The site posed a mixed chemical problem. A glycine-rich loop carrying basic side chains lay beside helices that offered greasy patches interspersed with acids, so a binder had to combine polar groups, charge and hydrophobic bulk, each in its proper place. The target was adenosylcobinamide kinase from Bacillota, an enzyme of cobalamin (vitamin B12) biosynthesis, and the binder was a nanobody, a single antibody domain that makes contact mostly through three loops, CDR1 to CDR3. Every structure and every verdict on binding here was computed; nothing was measured.

Target sequence: MNKIVLITGGVRSGKSAYAENYAANYPQVAYIATGEALDEEMTERISAHQSRRPLHWQTMEEPLQLASRLDSLLPDACLVIDCLGLWVSNHLLRDETMALANPQAFISTMEDKASELVAMLRQRTGPAIIVTNEVGLGLVPPYKVGRVFRDALGRVNCLLAQQADELYLCTASIPLCLKREGLILHG

Starting nanobody sequence: EVQLVESGGGTVQPGGSLRLSCEVSGTDFVVLAMGWDRQAPGKQRELVATIFLSGNTIYADSVKGRFAISRDKDKNTVYLEMNNLKPEDTAVYYCDVFYYDVSDSDVLFSWGQGTQVTVSS

Modelled complex:
């Protein structure tokens, strides 16, 4: 069943574990990590720490081109995308000078890429479970890199939440459902 | 969570030099960018310099050519070499880190307690 599930939360909120538990209900899962393998020792340690995903899940890294990656995946597989926060930061860090000189253009670019991702996800028959960071409840970062990142991710999160069929806010490892069947449950 | 330890501040005469350092420690994190901001009394906090994972750097116009930021990736330590210091450089200097905590897919920012730099005759 085609559906987009957005899972957000703050620091150590249990959002990744909830996404994995959600995906475990499906026979075929493709897990897309947006992290880069820049440090093999750290990557191996992180994978072992996060491991316990079923061995039959397909795991891959795609730090930048999420929409394009979808063309190579089985259309009915359950996707897990972990996470939009790191995805946005990867794009920011690809051209830091442009992003900091013109934050609005960077934000617009990320909104366009998020829209493209949604369009590609809607062409699939399988569900997509997307993990992101909550960025509206913390202190505003005192320096520009942090502010540009927060603004860009906030815009992407709003776009995804508007398009999602289900929206969960994880807090203290408890998921609160804010949206189901495209309907806002509280508000 | 990461911890930041800043050092190297102090008092110097105009034209002098100082070297600030900031060591970032913790578990299960990847540094994406590090840098320095400063805040003079009664002023807003402002960017001084940032070094990115790529090695690219950005400086405030007021410090270009006088300050140099560098990073020791093995120790997750960032340095700020401050040369030809002026009274206008007097401020509390804060180390900043933009990082990824892989334990629950968190992209985070942290900053230190600050170190005082005073430039006076």
């Amino acid at each position: 069943m085609n559906k987009i599930v957005l899972i957000t939360g703050g620091v150590r909120s249990g959002k990744s574990a909830y996404a994995e538990n959600y995906a475990a209900n499906y026979p075929q899962v493709a897990y897309i990590a947006t992290g880069e393998a820049l440090d093999e020792e750290m990557t191996e340690r992180i994978s072992a720490h996060q491991s316990r995903r079923p061995l039959h899940w397909q795991t891959m890294e795609e730090p930048l081109q999420l929409a394009s990656r979808l063309d190579s995946l089985l259309p009915d597989a359950c996707l897990v995308i972990d996470c939009l926060g790191l995805w946005v930061s990867n794009h920011l860090l690809r051209d830091e000078t442009m992003a900091l000189a013109n934050p609005q253009a960077f934000i617009s670019t990320m909104e366009d890429k998020a829209s493209e991702l949604v369009a590609m996800l809607r062409q699939r028959t399988g569900p997509a479970i997307i993990v992101t960071n909550e960025v509206g409840l913390g202190l505003v970062p005192p320096y520009k890199v942090g502010r540009v990142f927060r603004d860009a991710l906030g815009r992407v999160n709003c776009l995804l939440a508007q398009q999602a069929d289900e929206l969960y806010l994880c807090t203290a490892s408890i998921p609160l459902c804010l949206k189901r069947e495209g309907l806002i449950l509280h508000g | 969570e990461v911890q930041l330890v800043e050092s190297g501040g102090g008092t110097v005469q105009p034209g002098g030099s100082l070297r600030l350092s900031c060591e970032v420690s913790g578990t299960d994190f990847v540094v994406l960018a590090m840098g320095w901001d400063r805040q003079a009394p009664g002023k807003q906090r402002e960017l001084v310099a940032t070094i990115f994972l790529s090695g690219n750097t950005i400086y405030a116009d007021s410090v270009k050519g006088r300050f140099a930021i560098s990073r020791d990736k093995d120790k997750n330590t960032v340095y700020l070499e401050m040369n030809n210091l002026k009274p206008e450089d007097t401020a509390v200097y804060y180390c900043d880190v933009f990082y990824y905590d892989v334990s629950d897919s968190d992209v985070l920012f942290s900053w230190g307690q600050g170190t005082q730099v005073t430039v006076s005759s």

Residues are numbered sequentially along each chain, not by an antibody scheme. In the starting model, the binder's CDR3 did most of the work. Its Asp104 and Asp106 engaged the target's glycine-rich loop around Lys15, while its Phe98 and Phe109 lay against the target's Val145, Phe149 and neighbors. CDR1 and CDR2 covered the helices, with Leu32 and Phe52 on the target's Leu93, and Ser54 and Asn56 hydrogen-bonded to its Glu96. This design was the first incumbent, and each candidate was built from the incumbent of its moment.

The first candidate combined Leu32→Thr in CDR1, Ser54→Arg in CDR2 and Phe109→Ala in CDR3. Leu32 had packed on the target's Leu93, Ser54 had hydrogen-bonded to Glu96, and Phe109 had covered Pro141, Tyr143, Gly146 and Phe149. Predicted affinity fell, and the incumbent stayed. Thr32 still met Leu93, and Arg54 gained a salt bridge with the target's Glu36 but sat near its like-charged Arg94. Ala109 kept only Tyr143, and that loss of hydrophobic surface probably contributed.

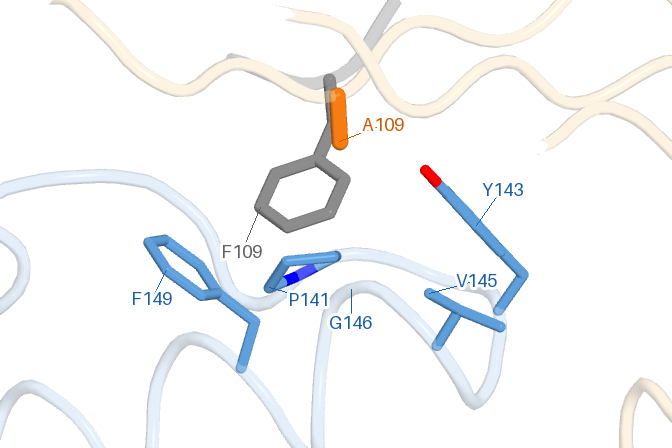
Phe109→Ala, with the old side chain in gray, the new one in orange and the target's Pro141, Tyr143, Val145, Gly146 and Phe149 in blue. In every panel, a dashed line is a polar contact in that particular model; the description keeps to bonds found in a majority of the models.

Next came Asn56→Asp in CDR2 with Asp106→Pro in CDR3. Asn56 had hydrogen-bonded to the target's Glu96. Asp106 had packed on Val11, hydrogen-bonded to the backbone of Arg12 and formed a salt bridge with Lys15. The candidate underperformed the incumbent in silico by a wide margin and was dropped. Asp56 now sat close to Glu96, and repulsion between the two acids was a likely part of the cost. Pro106 packed on Val11 and Asn133 but had lost its polar links to Arg12 and Lys15.

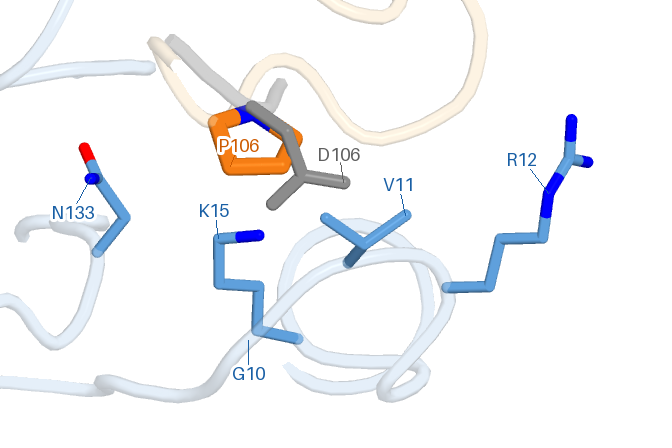
Asp106→Pro beside the target's Gly10, Val11, Arg12, Lys15 and Asn133.

Another candidate paired Leu53→Tyr in CDR2 with Phe98→Leu in CDR3. Leu53 had packed on the target's Leu38, and Phe98 on Ser89, Val145 and Phe149. Predicted affinity was essentially unchanged, so the incumbent was kept. Tyr53 held Leu38 and added a hydrogen bond to Asp39, while Leu98 retained Val145 and Phe149. The binder's Asp104 lost its salt bridge with Lys15, yet the total held level, perhaps because Leu98 was still hydrophobic enough for its pocket.

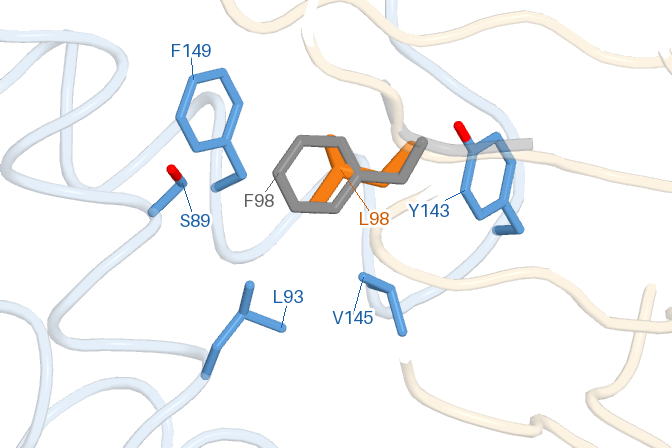
Phe98→Leu, drawn with the target's Ser89, Leu93, Tyr143, Val145 and Phe149.

Three substitutions followed together: Phe29→Ile in CDR1, Ile58→Leu in CDR2 and Asp104→Ser in CDR3. Phe29 had no lasting contact, and Ile58 only brushed the target's Thr97 and Leu100. Asp104 was far busier, with a salt bridge to Lys15, packing on Arg12 and Gly14, and hydrogen bonds to the backbone from Ser13 through Ser16. The candidate neither outperformed nor underperformed the incumbent, which remained in place. Ile29 made a backbone hydrogen bond to the target's Arg45, and Leu58 settled on Leu100, but Ser104 kept only its packing on Arg12. The contacts do not explain why so large a loss of polar bonds went unpunished.

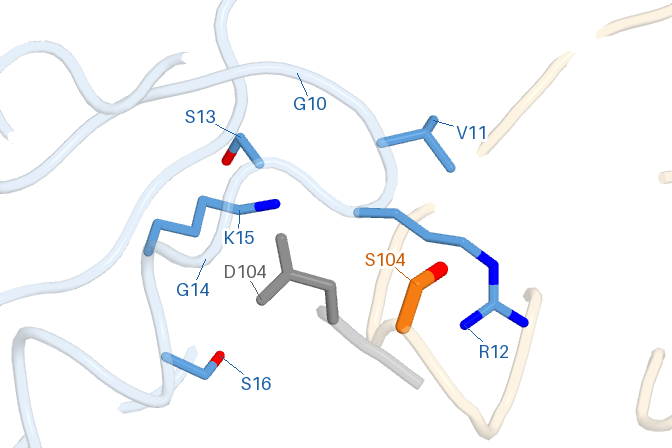
Asp104→Ser at the target's glycine-rich loop, showing Gly10, Val11, Arg12, Ser13, Gly14, Lys15 and Ser16.

Leu108→Ile and Phe109→Tyr, both in CDR3, made up the following candidate. Leu108 had packed on the target's Val11, and Phe109 on Pro141, Tyr143, Gly146 and Phe149. In silico the result was a draw, and nothing was carried forward. Ile108 stayed on Val11. Tyr109 kept all of its predecessor's partners and added Arg150, plausibly because it preserved the aromatic ring. Away from the substitutions, the binder's Lys73 gained a salt bridge with the target's Asp39.

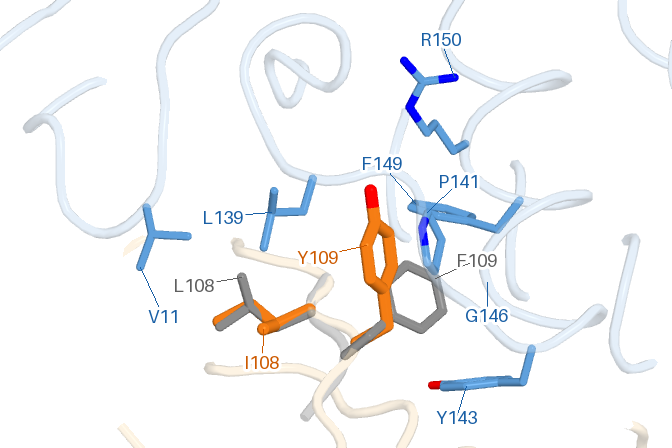
Phe109→Tyr and Leu108→Ile, with the target's Val11, Leu139, Pro141, Tyr143, Gly146, Phe149 and Arg150.

CDR3 then took Asp101→Glu, Ser105→Arg and Asp106→Arg. Asp101 had formed a salt bridge with the target's Arg12. Ser105 had hydrogen-bonded to Ser16 and Asp82, packed on Cys83 and made a backbone hydrogen bond to Asn133; Asp106 had its links to Val11, Arg12 and Lys15. Predicted affinity barely moved, and the incumbent held. Glu101 found no steady partner. Arg105 formed salt bridges with the target's Glu20 and Asp82 and hydrogen bonds to Ser16 and Tyr31, though it came near Arg53. Arg106 packed on Gly10, Val11 and Asn133. The new charge pairs of Arg105 may have offset what was lost, including the salt bridge between the binder's Asp104 and Lys15.

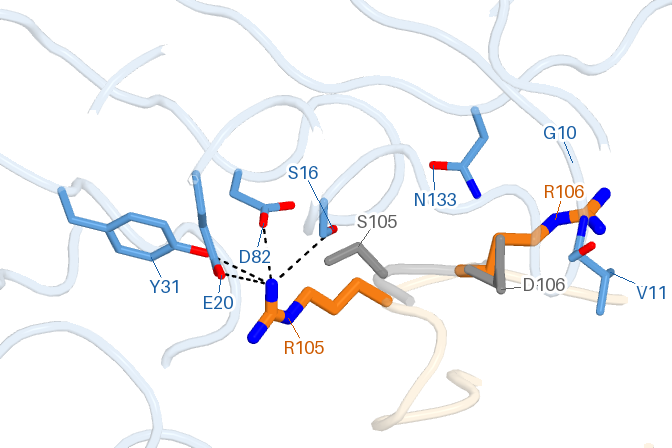
Ser105→Arg and Asp106→Arg among the target's Gly10, Val11, Ser16, Glu20, Tyr31, Asp82 and Asn133.

Asp104 changed again in a candidate with Asp104→Gly and Phe109→Leu. The incumbent's Asp104 still had its full network around Lys15, and Phe109 its four-residue hydrophobic patch. Once more the prediction showed no real difference, and the incumbent stayed. Gly104 retained only a backbone hydrogen bond to Lys15, and Leu109 packed on Pro141 and Gly146. The binder's Leu47 and Thr50 both picked up the target's Tyr143, which may have compensated in part.

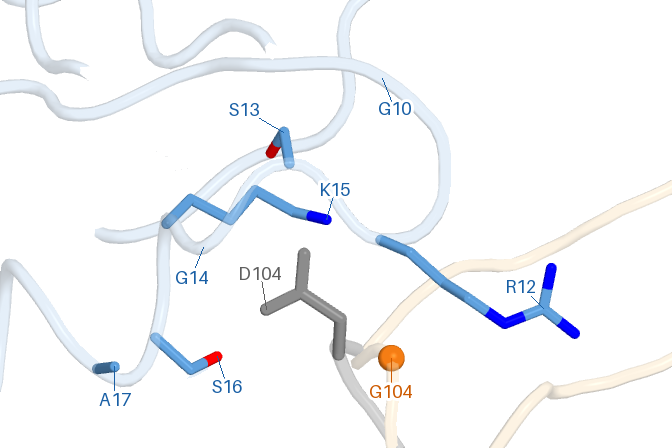
Asp104→Gly, shown with the target's Gly10, Arg12, Ser13, Gly14, Lys15, Ser16 and Ala17.

The next candidate carried Phe98→Tyr, Ser105→Thr and Leu108→Tyr in CDR3. Phe98 had packed on the target's Ser89, Val145 and Phe149, Ser105 had bonded to Ser16, Asp82 and Asn133, and Leu108 had rested on Val11. It underperformed in silico, so the incumbent survived. Tyr98 hydrogen-bonded to Ser89 and packed on Leu93 and Val145 but lost Phe149, while Tyr108 kept Val11. Thr105 merely grazed its surroundings, and the loss of its polar bonds was one plausible cause.

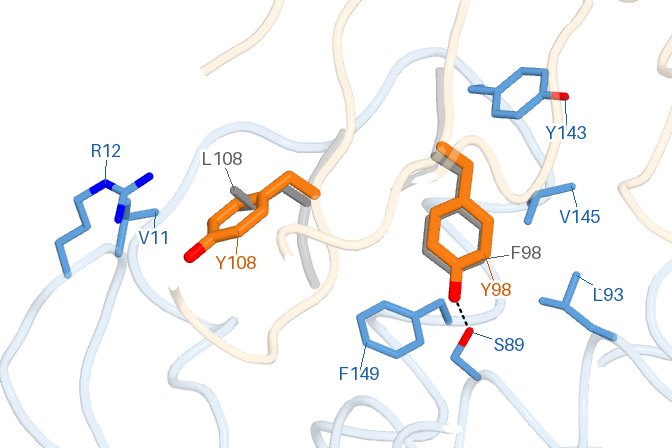
Phe98→Tyr and Leu108→Tyr, with the target's Val11, Arg12, Ser89, Leu93, Tyr143, Val145 and Phe149.

Leu32→Phe in CDR1 was then joined to Val102→Trp in CDR3. Leu32 had packed on the target's Leu93 alone, and Val102 had no steady contact at all. Predicted affinity rose, and this candidate became the incumbent, carrying both substitutions forward. Phe32 spread over Leu86, Ser89 and Leu93, and Trp102 packed on Arg45, Ile46 and His49. The larger aromatic side chains probably helped by covering more of the helices, though the pair was not tested separately.

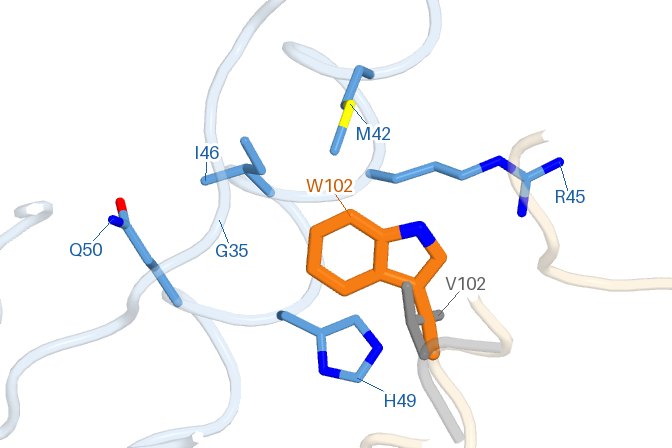
Val102→Trp near the target's Gly35, Met42, Arg45, Ile46, His49 and Gln50.

On this new background, a candidate brought Phe32→Val and Ala33→Ser in CDR1 and Asp106→Glu in CDR3. Phe32 had its three helix contacts, Ala33 only grazed the target's Tyr143, and Asp106 still bonded to Arg12 and Lys15. Predicted affinity fell sharply, and the incumbent was retained. Val32 reached only Leu93, a loss of hydrophobic cover that may have mattered. Ser33 touched nothing steadily. Glu106 kept the salt bridge with Lys15 and added a hydrogen bond to Asn133, so its own contacts do not account for the drop.

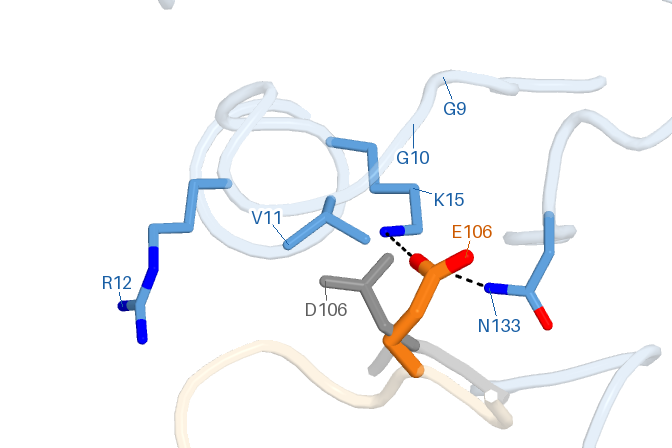
Asp106→Glu with the target's Gly9, Gly10, Val11, Arg12, Lys15 and Asn133.

Phe29→Leu in CDR1, Thr50→Ser in CDR2 and Tyr100→Thr in CDR3 came next. Phe29 had skimmed the target's Glu41 and Arg45, Thr50 had skimmed Tyr143 and Val145, and Tyr100 had packed on Leu86. The candidate performed on a par with the incumbent, which was not replaced. Leu29 and Thr100 made only glancing contact. Ser50 packed on and hydrogen-bonded to Tyr143, which perhaps balanced the weaker cover of Leu86.

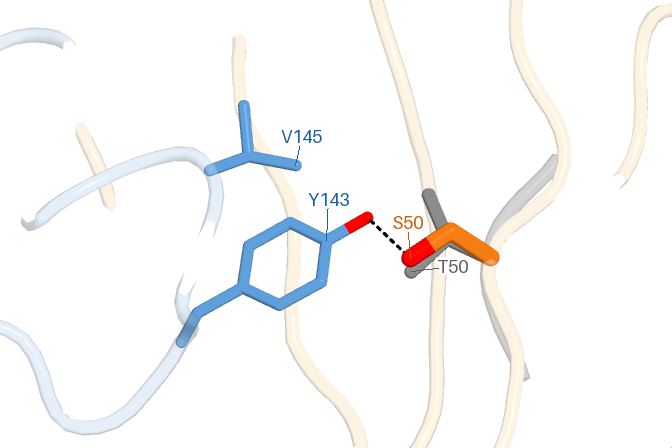
Thr50→Ser beside the target's Tyr143 and Val145.

A further candidate combined Leu53→Lys in CDR2 with Phe98→Val and Asp106→Ser in CDR3. Leu53 had packed on the target's Leu38, Phe98 on Ser89, Val145 and Phe149, and Asp106 had bonded to Arg12 and Lys15. It outperformed the incumbent in silico and took its place, with all three substitutions carried forward. Lys53 formed salt bridges with the target's Asp39 and Glu41 and packed on Met42. Val98 kept Val145 and Phe149, and Ser106 hydrogen-bonded to Lys15 and packed on Asn133. The opposite charges around Lys53 offered a likely reason, but no variant isolated it.

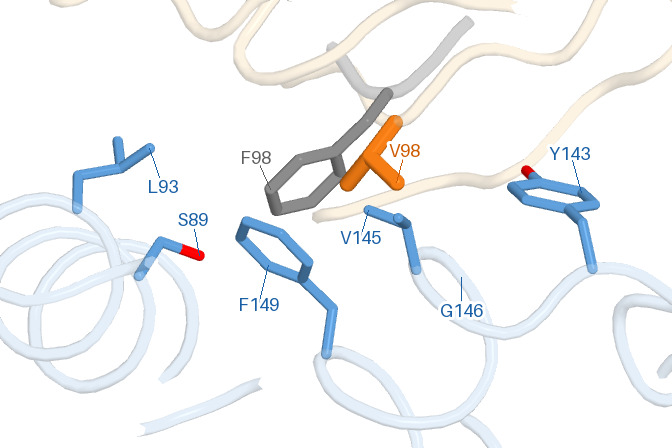
Phe98→Val, with the target's Ser89, Leu93, Tyr143, Val145, Gly146 and Phe149.

Phe52→Tyr in CDR2 and Asp104→Pro in CDR3 were tried on that background. Phe52 had packed on the target's Leu93, Glu96 and Leu100. Asp104 now packed on Val11 and Arg12, hydrogen-bonded to the backbone of Arg12 and made a backbone hydrogen bond to Lys15. The candidate fell far behind, and the incumbent stood. The model no longer placed either new residue reliably, so no contacts could be read and the cause stayed open.

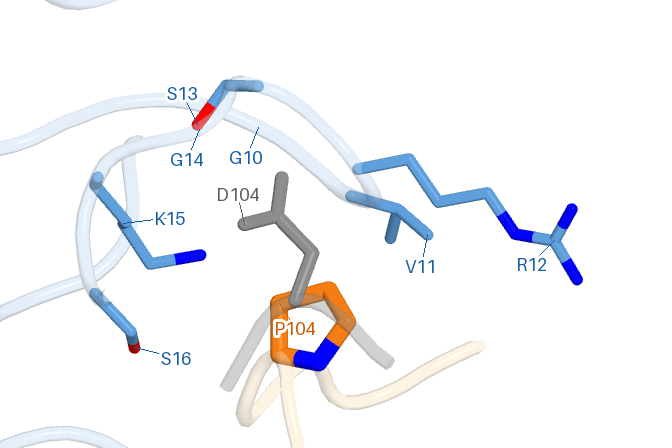
Asp104→Pro at the target's Gly10, Val11, Arg12, Ser13, Gly14, Lys15 and Ser16.

Phe32→Leu in CDR1 accompanied Asp96→Val and Asp104→Phe in CDR3. Phe32 had covered the target's Leu86, Ser89, Leu93 and Phe149, Asp96 had packed on Tyr143, and Asp104 had its links to Val11, Arg12 and Lys15. Predicted affinity dropped steeply, leaving the incumbent unchanged. Val96 stayed on Tyr143, and Phe104 kept its packing and backbone bond but not the side-chain hydrogen bond to Arg12. Leu32 only skimmed the helix, so the loss of aromatic bulk there was a reasonable suspect.

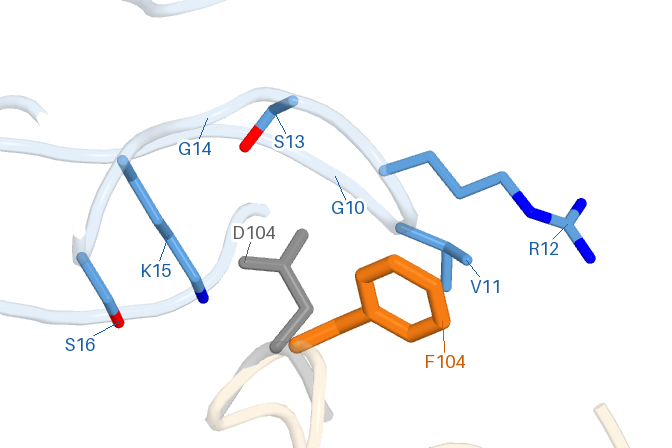
Asp104→Phe, drawn with the target's Gly10, Val11, Arg12, Ser13, Gly14, Lys15 and Ser16.

The last candidate put Asp96→Tyr and Phe109→Tyr into CDR3. Asp96 had packed on the target's Tyr143, and Phe109 on Pro141, Gly146, Phe149 and Arg150. It underperformed badly in silico and was not adopted. Neither tyrosine had a dependable position in the model, so the contacts gave no explanation. Phe109→Tyr had been neutral in an earlier combination, which cast more suspicion on Asp96→Tyr or on the pairing.

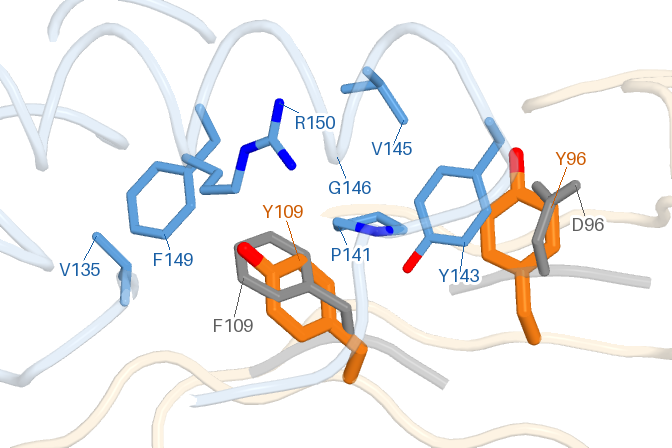
Phe109→Tyr and Asp96→Tyr, with the target's Val135, Pro141, Tyr143, Val145, Gly146, Phe149 and Arg150.

The best design overall was therefore the incumbent carrying Leu32→Phe, Leu53→Lys, Phe98→Val, Val102→Trp and Asp106→Ser, whose predicted affinity was far above that of the start.

Best nanobody sequence: EVQLVESGGGTVQPGGSLRLSCEVSGTDFVVFAMGWDRQAPGKQRELVATIFKSGNTIYADSVKGRFAISRDKDKNTVYLEMNNLKPEDTAVYYCDVVYYDWSDSSVLFSWGQGTQVTVSS

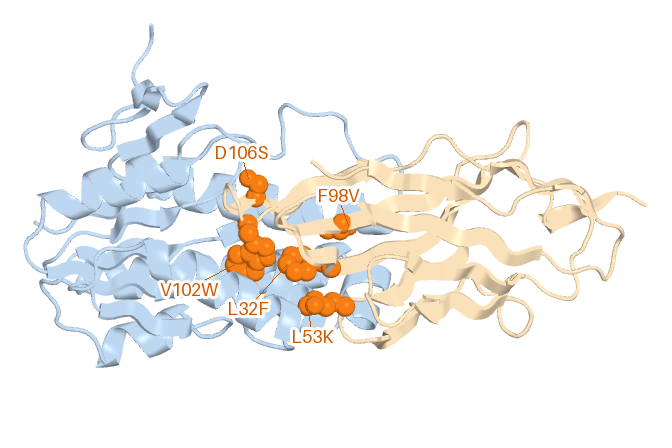
The whole complex, with the target in pale blue, the nanobody in pale orange and the side chains that differ from the start as orange spheres.

For this target, the predictions favored hydrophobic bulk over the helices. Position 32 appeared to want Phe, since Thr, Val and Leu there all belonged to losing candidates, and Trp at 102 suited the surface around the target's Arg45, Ile46 and His49. Position 98 accepted Leu or Val against Val145 and Phe149, while Tyr appeared only in a weaker combination. Position 109 tolerated Phe, Tyr or Leu, but Ala left it underfilled.

Near the target's Asp39 and Glu41, a basic side chain at 53 looked favorable. Around Glu96, the predictions favored keeping the neutral, polar Ser54 and Asn56 and avoiding an added acid. At the glycine-rich loop, Ser was the best-supported choice at 106; Arg was tolerated, and Pro and Glu occurred in large losses. Asp104 could become Ser or Gly without a predicted penalty, but Pro and Phe came with steep drops. Asp96 and Phe52 were best left alone. Because substitutions were always made in groups, these preferences remain provisional.